Designing a minibinder for the ACT-like domain of IlvA

The binder covers a surface made of a helix, neighboring strands and their connecting loops on the ACT-like domain of Staphylococcus aureus IlvA, the biosynthetic L-threonine dehydratase. Hydrophobic side chains lie there among charged residues and exposed backbone groups.

Target sequence: HYFILNFPQRPGALREFVNDVLGPQDDITKFEYLKKSSQNTGTVIIGIQLKDHDDLIQLKQRVNHFDPSNIYINE

Starting binder, 90 residues: SIEEYQNEVSDLAFKAVQKLEKMRDKGASAKKIRKFVLKFKNKVLKLEKDFKKRMPKQKKGKHKILVLFKLAILQAEGLAKFIIKEQANN

In silico complex, binder last:
């Protein structure tokens, strides 16, 4: 599963993503920049491995709360 | 505490991004960028080793902090890759 989203460049951003978006046993498989501006925000593609596939709907909701403009890519 | 380790790695990751942005703005060579990322990766790996040594019985939140260590490295590597590719295309 992949998400394209705008990732903030502020203190604690990675900790917030891991704690608030990922499920307790989910893993990160990719973090790559697609676009980077000087405005402390980067467009990234994030790969997430779900431990429990049944959590996908809730993961999408948490990602949407983190960045409402995200694009989900089913893989 | 596990929260202190989370805060430390997140702070290191943010500072690494700031440094890479400065290197990008100054037109630093690919060699310098890769050297910085390797140094940063080694710092994160040392912090992870210290966490495992000092908190070997930690179960609650262990997976998330291990993912956070990984993500810090992936972010720095991803940003460096982007900057180097950007330079090659100019």
């Amino acid at each position: 599963h992949y998400f394209i989203l705008n990732f903030p460049q502020r203190p604690g951003a990675l900790r917030e993503f891991v704690n608030d978006v990922l499920g307790p046993q989910d893993d990160i498989t990719k973090f790559e920049y697609l676009k980077k501006s000087s405005q402390n925000t980067g467009t990234v593609i994030i790969g997430i491995q779900l431990k429990d596939h049944d959590d996908l709907i809730q993961l999408k909701q948490r990602v949407n709360h983190f960045d409402p403009s995200n694009i989900y890519i089913n893989e | 505490s596990i929260e202190e380790y989370q805060n430390e790695v997140s702070d290191l990751a943010f500072k690494a991004v700031q440094k890479l942005e400065k290197m990008r703005d100054k037109g630093a060579s690919a060699k310098k960028i890769r050297k910085f990322v390797l140094k940063f990766k080694n710092k994160v790996l040392k912090l992870e080793k210290d966490f495992k040594k000092r908190m070997p019985k930690q179960k609650k939140g262990k997976h998330k902090i291990l993912v956070l260590f990984k993500l810090a490295i992936l972010q720095a590597e991803g940003l460096a890759k982007f900057i180097i590719k950007e330079q090659a295309n100019n």

The binder's first helix meets target Q9 to P11, R15, N19 and K36. Its third helix covers target L14, V18, I28, F31 and Y33, with polar contacts at either end. Below, target residues are always labelled as such, and all others belong to the binder. Every structure and binding outcome here is a computational estimate, and none has been measured.

1. With F14I, E21S and G78M, predicted binding is about the same as for the starting design, which remains the parent sequence, the best design so far. I14 rests against target Q9, R10 and P11 as phenylalanine does. S21 gives up the salt bridge to target K36, while M78 reaches target F31 and E32, so loss and gain may cancel.

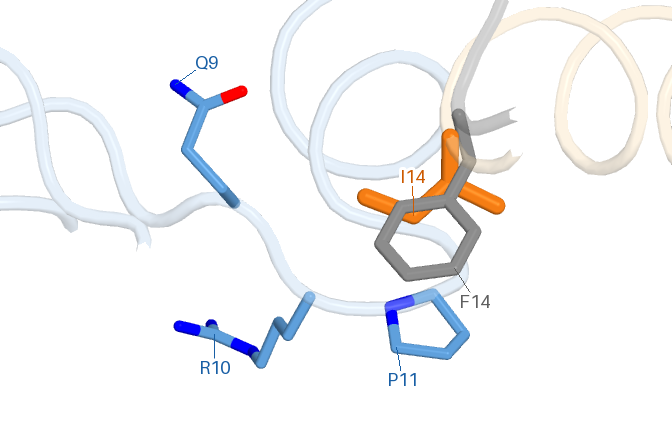
F14I beside target Q9, R10 and P11, with the old side chain in gray, the new one in orange and target residues in blue. These views use one predicted model apiece and draw its polar contacts as dashes; some don't hold up in repeat predictions, and the text doesn't count them.

2. The edits S10Q, R24W and K64Q leave predicted binding essentially unchanged. Q10 adds hydrogen bonds to the backbone of target L14 and R15, and W24 lies along target K36 to S38. Perhaps offsetting this, R24's bond to the backbone of target K36 disappears, as do K64's to target N19 and L22.

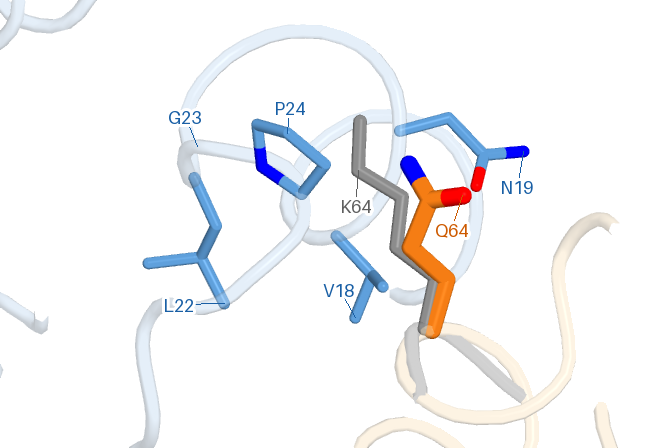
K64Q with target V18, N19 and L22 to P24.

3. Combining Q75E with F82Y is predicted to destabilize the complex. E75 stays against target L14 and F31 but loses contact with target Y33, while Y82 trades contact with target L34 for a hydrogen bond to the backbone of target K36. A plausible cost is the carboxylate at 75, poorly solvated beside hydrophobic residues.

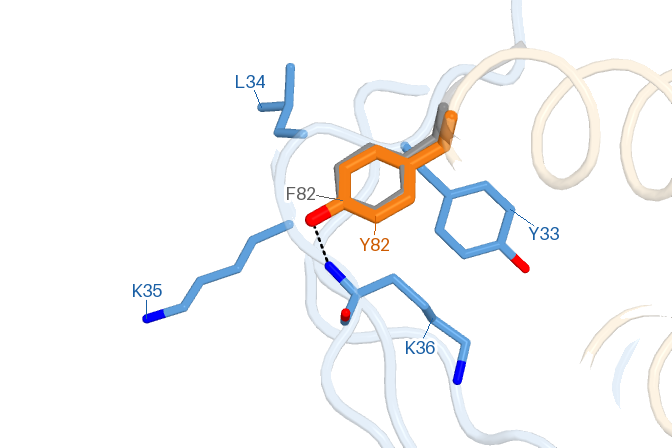
F82Y with target Y33 to K36.

4. Predicted binding is sharply reduced by H63N and A72K. Histidine lies against target Q25 and D26 and bonds to their backbone, whereas the smaller asparagine bonds to that of target P24. K72 brings a charged side chain against the hydrophobic target L14, which alanine only grazes. Either edit could be responsible.

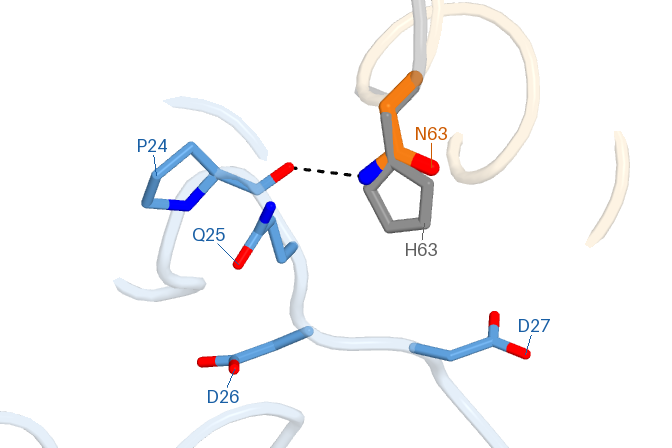
H63N with target P24 to D27.

5. The variant carrying Q6M, F69P and Q75E is predicted to diminish binding. M6 keeps contact with target R15 but loses the hydrogen bond to target N19, and E75 again lets go of target Y33. Position 69 has no lasting target contact, though proline could distort the third helix.

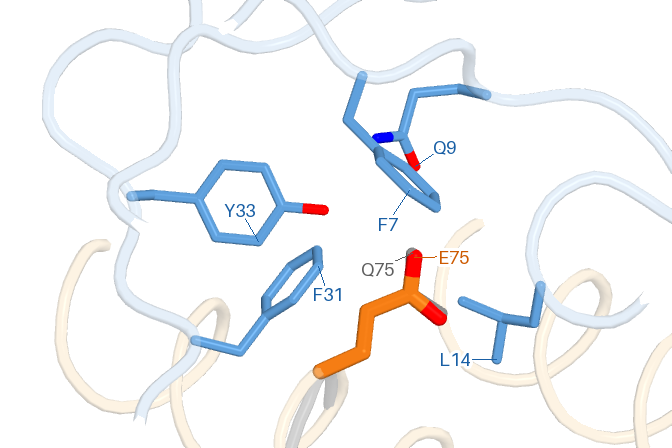
Q75E with target L14, F31 and Y33.

6. Together, Q6M, P56K and F82Y make little difference to predicted binding. M6 again forgoes the bond to target N19, while Y82 keeps phenylalanine's contacts and bonds to the backbone of target K36. Loop position 56 does not engage the target. That Q6M and F82Y are tolerated here casts more suspicion on Q75E in variants 3 and 5.

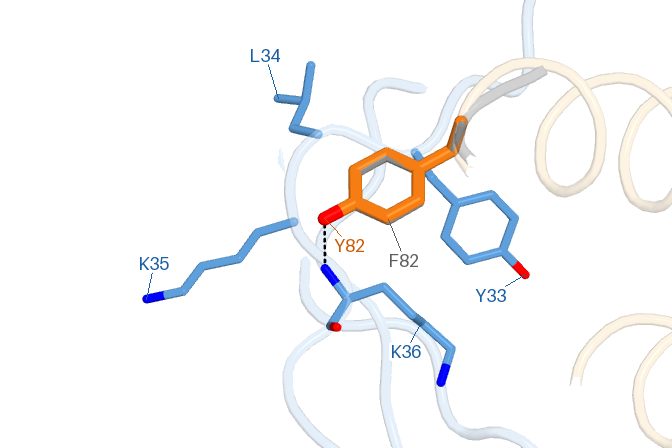
F82Y beside target Y33, L34, K35 and K36.

7. S10N, K64L and L68Q are predicted to destabilize the complex greatly. N10 gains hydrogen bonds to the backbone of target G12 and R15, but L64 cannot replace lysine's bonds to target N19 and L22. Q68 loses leucine's contact with target L14. Its amide probably suits this hydrophobic patch poorly, although the edits are not separated.

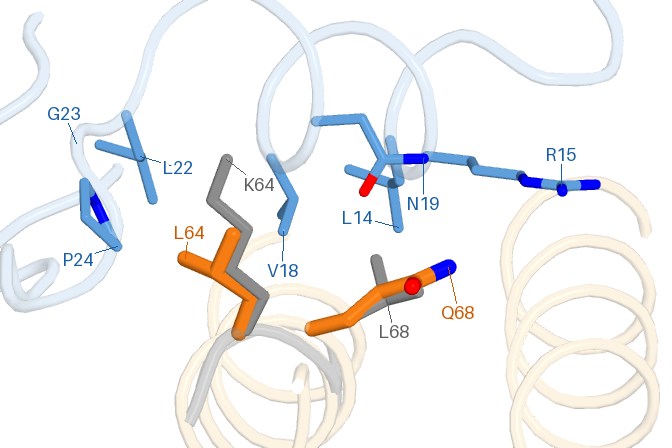
K64L and L68Q with target L14, R15, V18, N19 and L22 to P24.

8. With F14V, R24W and A72N, predicted binding is reduced. V14 retains target P11 but no longer reaches target Q9 or R10, suggesting that valine is too short for this loop. W24 repeats its contacts from variant 2, and N72, like alanine, only brushes target L14.

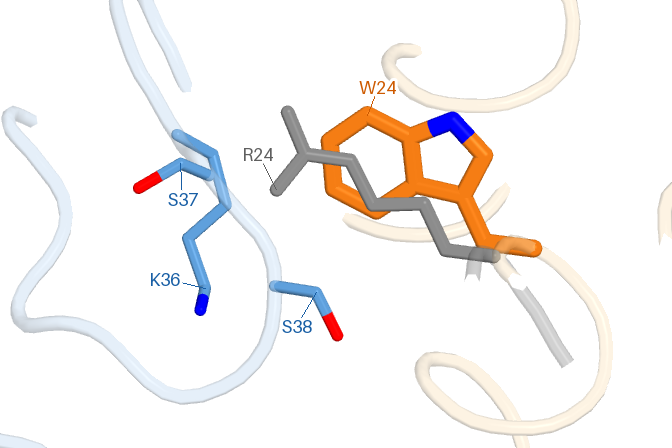
R24W with target K36, S37 and S38.

9. Introducing S10E, Q75K and F82N is predicted to diminish binding. E10 bonds to the backbone of target G12 through R15, but N82 loses the aromatic ring's contacts with target L34 and K36. K75 places a charge among target L14, F31 and Y33. Either drawback may outweigh the new bonds.

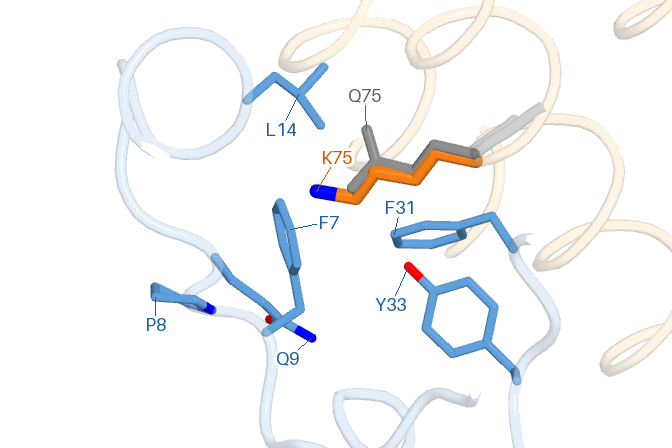
Q75K with target L14, F31 and Y33.

10. The edits Q6F, V67Y and A72M are predicted to destabilize the complex. F6 spreads over target R15, V18 and N19, and M72 remains marginal to target L14. Y67 exchanges valine's contact with target I28 for target V18, L22 and backbone bonds in the adjoining loop. H63 meanwhile loses target Q25, so tyrosine may crowd its neighbor.

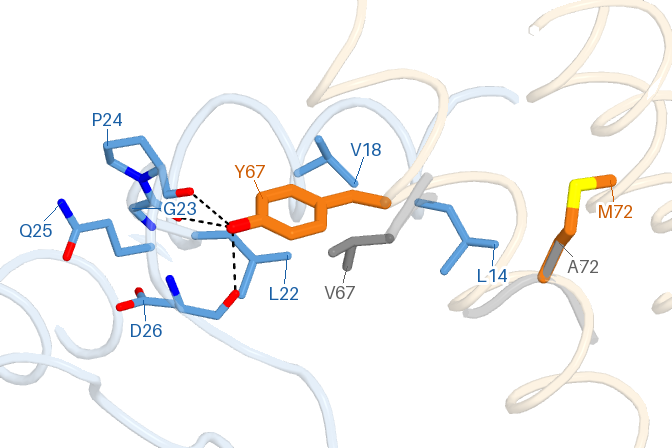
V67Y and A72M with target L14, V18 and L22 to D26.

11. Predicted binding holds roughly steady with K64Y and L79F. Y64 keeps contact with target V18 and a bond to the backbone of target L22, and extends along target G23 and P24. F79 meets target Y33 and K36 just as leucine does. Both sites appear to have room for a ring.

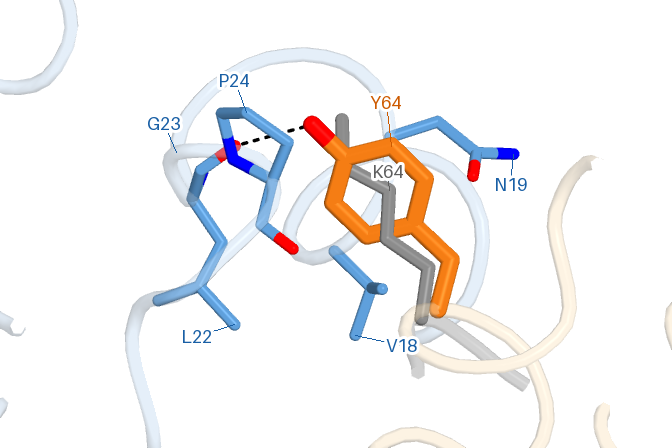
K64Y with target V18, N19 and L22 to P24.

12. S1G, Q6M and F14Y are predicted to boost binding, and all three enter the parent sequence. Position 1 makes no stable target contact, M6 stays against target R15 without glutamine's bond to target N19, and Y14 covers target Q9 to P11 as before. V67 loosens from target I28. These contacts do not explain the gain.

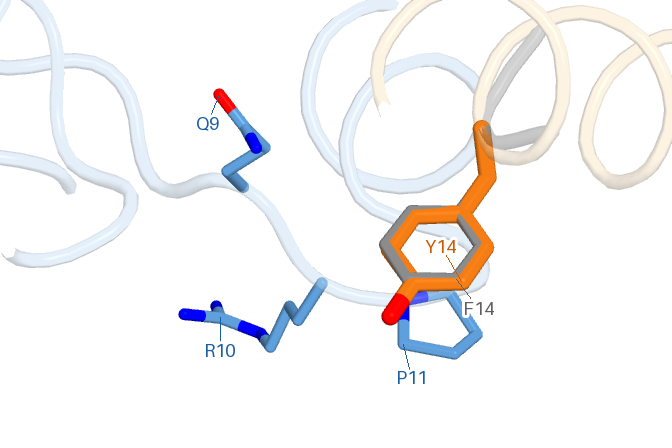
F14Y with target Q9, R10 and P11.

13. Against the new parent sequence, R24E, H63Y and G78W are predicted to diminish binding severely. E24 gains a salt bridge to target K36, but Y63 loses contact with target P24 and the bond to the backbone of target D26. W78 presses against target F31 and E32, where glycine takes up almost no room. Excess bulk at 63 or 78 may be the cause.

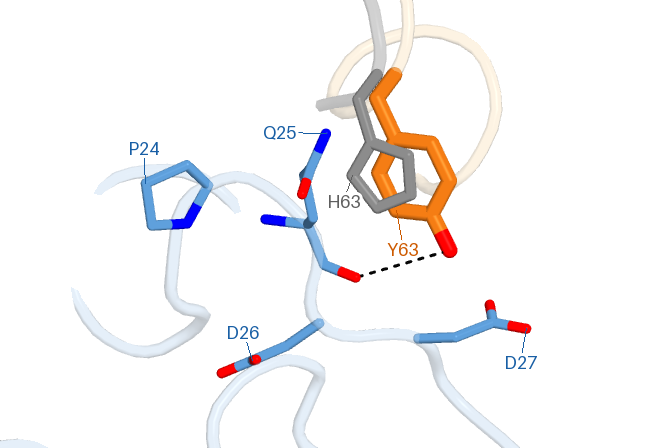
H63Y with target P24 to D27.

14. With Y14W, V67H and Q75Y, predicted binding is effectively unchanged. W14 preserves the contacts with target Q9 to P11, and the uncharged Y75 sits against target L14, F31 and Y33 without glutamine's hydrogen bond. H67 reaches target V18 and L22 and bonds to the backbone of target G23, perhaps compensating as H63 loses its bonds to target Q25 and D26.

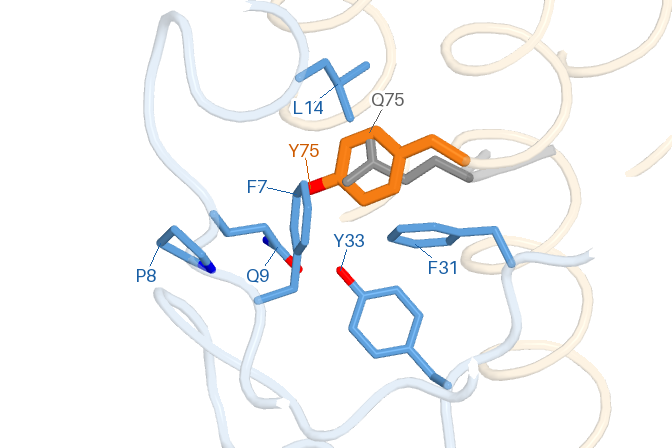
Q75Y with target L14, F31 and Y33.

15. Pairing I65P with F82Y has no clear effect on predicted binding. Y82 once more adds a hydrogen bond to the backbone of target K36, while K64 loses its bond to target L22. Position 65 does not engage the target, but a proline there could disturb the helix and mask a small benefit.

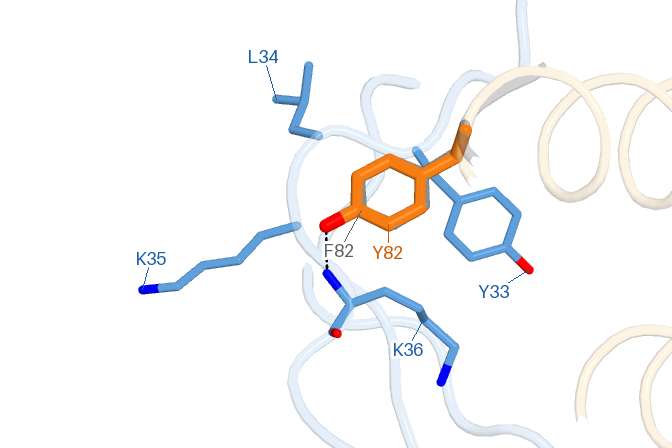
F82Y alongside target Y33 to K36.

16. S10D and F82Y are predicted to stabilize the complex slightly, and both are carried forward. Where serine scarcely meets target G12 and R15, D10 nestles against them and bonds to their backbone. A carboxylate plausibly suits the free amide groups at the start of this target helix. Y82 adds its bond to target K36, so the credit cannot be assigned to one edit.

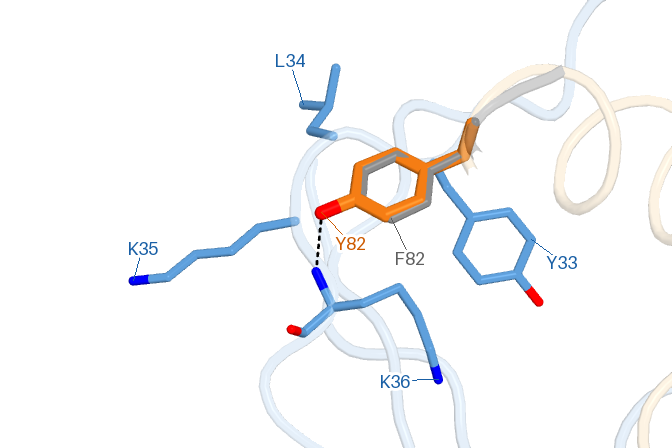
F82Y with target Y33, L34, K35 and K36.

17. Predicted binding is reduced by L38K, G61D and K62F. None of these positions holds a target contact before or after, although H63 loses target P24 and Y82 loses target L34. The effect may be indirect, through altered packing of the second helix or a changed loop leading into the third.

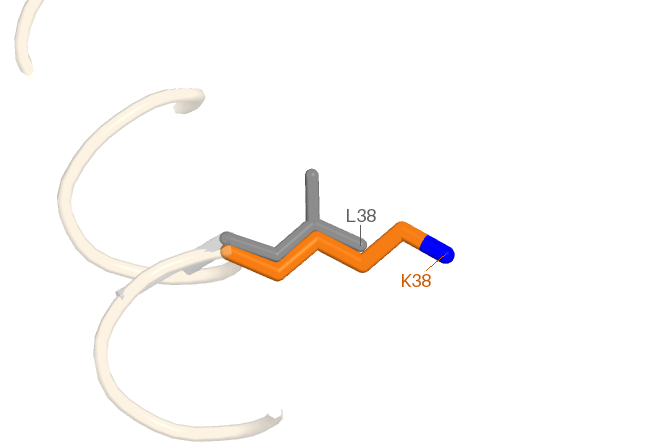
L38K, with no target residue near enough to be drawn.

18. With A13G, E21Q and G78A, predicted binding is improved, and the variant becomes the parent sequence. A78 sets a methyl group against target F31 and Y33, while Q75 releases target Y33. Q21 keeps contact with target Q39 but gives up the salt bridge to target K36 and the hydrogen bond to target Q9. G13, like alanine, only skims target L14. Closer packing and greater helix propensity at 78 offer a possible explanation, though that edit is not tested alone.

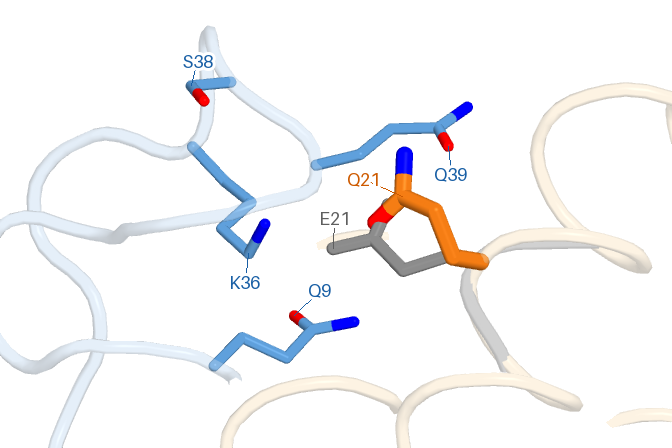
E21Q with target Q9, K36, S38 and Q39.

Variant 18 is the best design overall, carrying S1G, Q6M, S10D, A13G, F14Y, E21Q, G78A and F82Y. Its predicted binding is greatly improved over the start, and its interface is modelled with confidence.

Final sequence: GIEEYMNEVDDLGYKAVQKLQKMRDKGASAKKIRKFVLKFKNKVLKLEKDFKKRMPKQKKGKHKILVLFKLAILQAEALAKYIIKEQANN

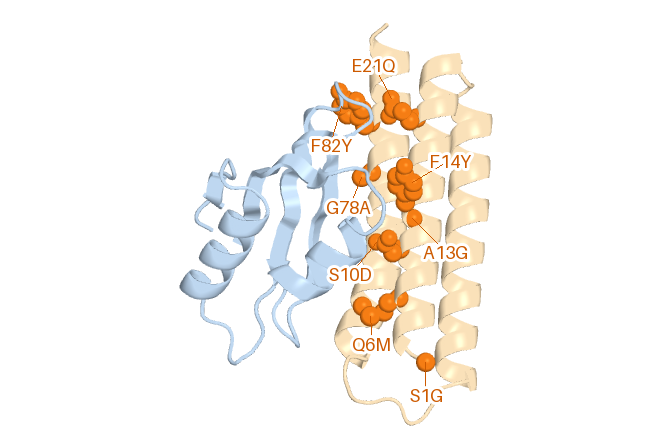
The whole final complex, with the target in pale blue, the binder in pale orange and side chains that differ from the start as orange spheres.

Against this target, the predictions favor an uncharged, largely hydrophobic center on the third helix. V67, L68, L71, Q75, A78 and L79 cover target L14, V18, I28, F31 and Y33. Around them belong side chains that can bond to exposed backbone: H63 and K64 along target N19 to D26, K70 at target I28 with a salt bridge to target D27, and the aromatic Y82 at target K36. On the first helix, the favored combination has M6 against target R15, a short acidic residue at 10 facing the start of the target helix, and a large residue such as tyrosine at 14 spanning target Q9 to P11.

The predictions disfavor a charge of either sign at 75, a polar residue at 68, replacement of H63 or A72, and shrinking 14 to valine or 82 to asparagine. Each of these cautions is inferred from edits made in combination. Added hydrogen bonds and salt bridges do not reliably improve predicted binding, and are best sought while preserving the hydrophobic center.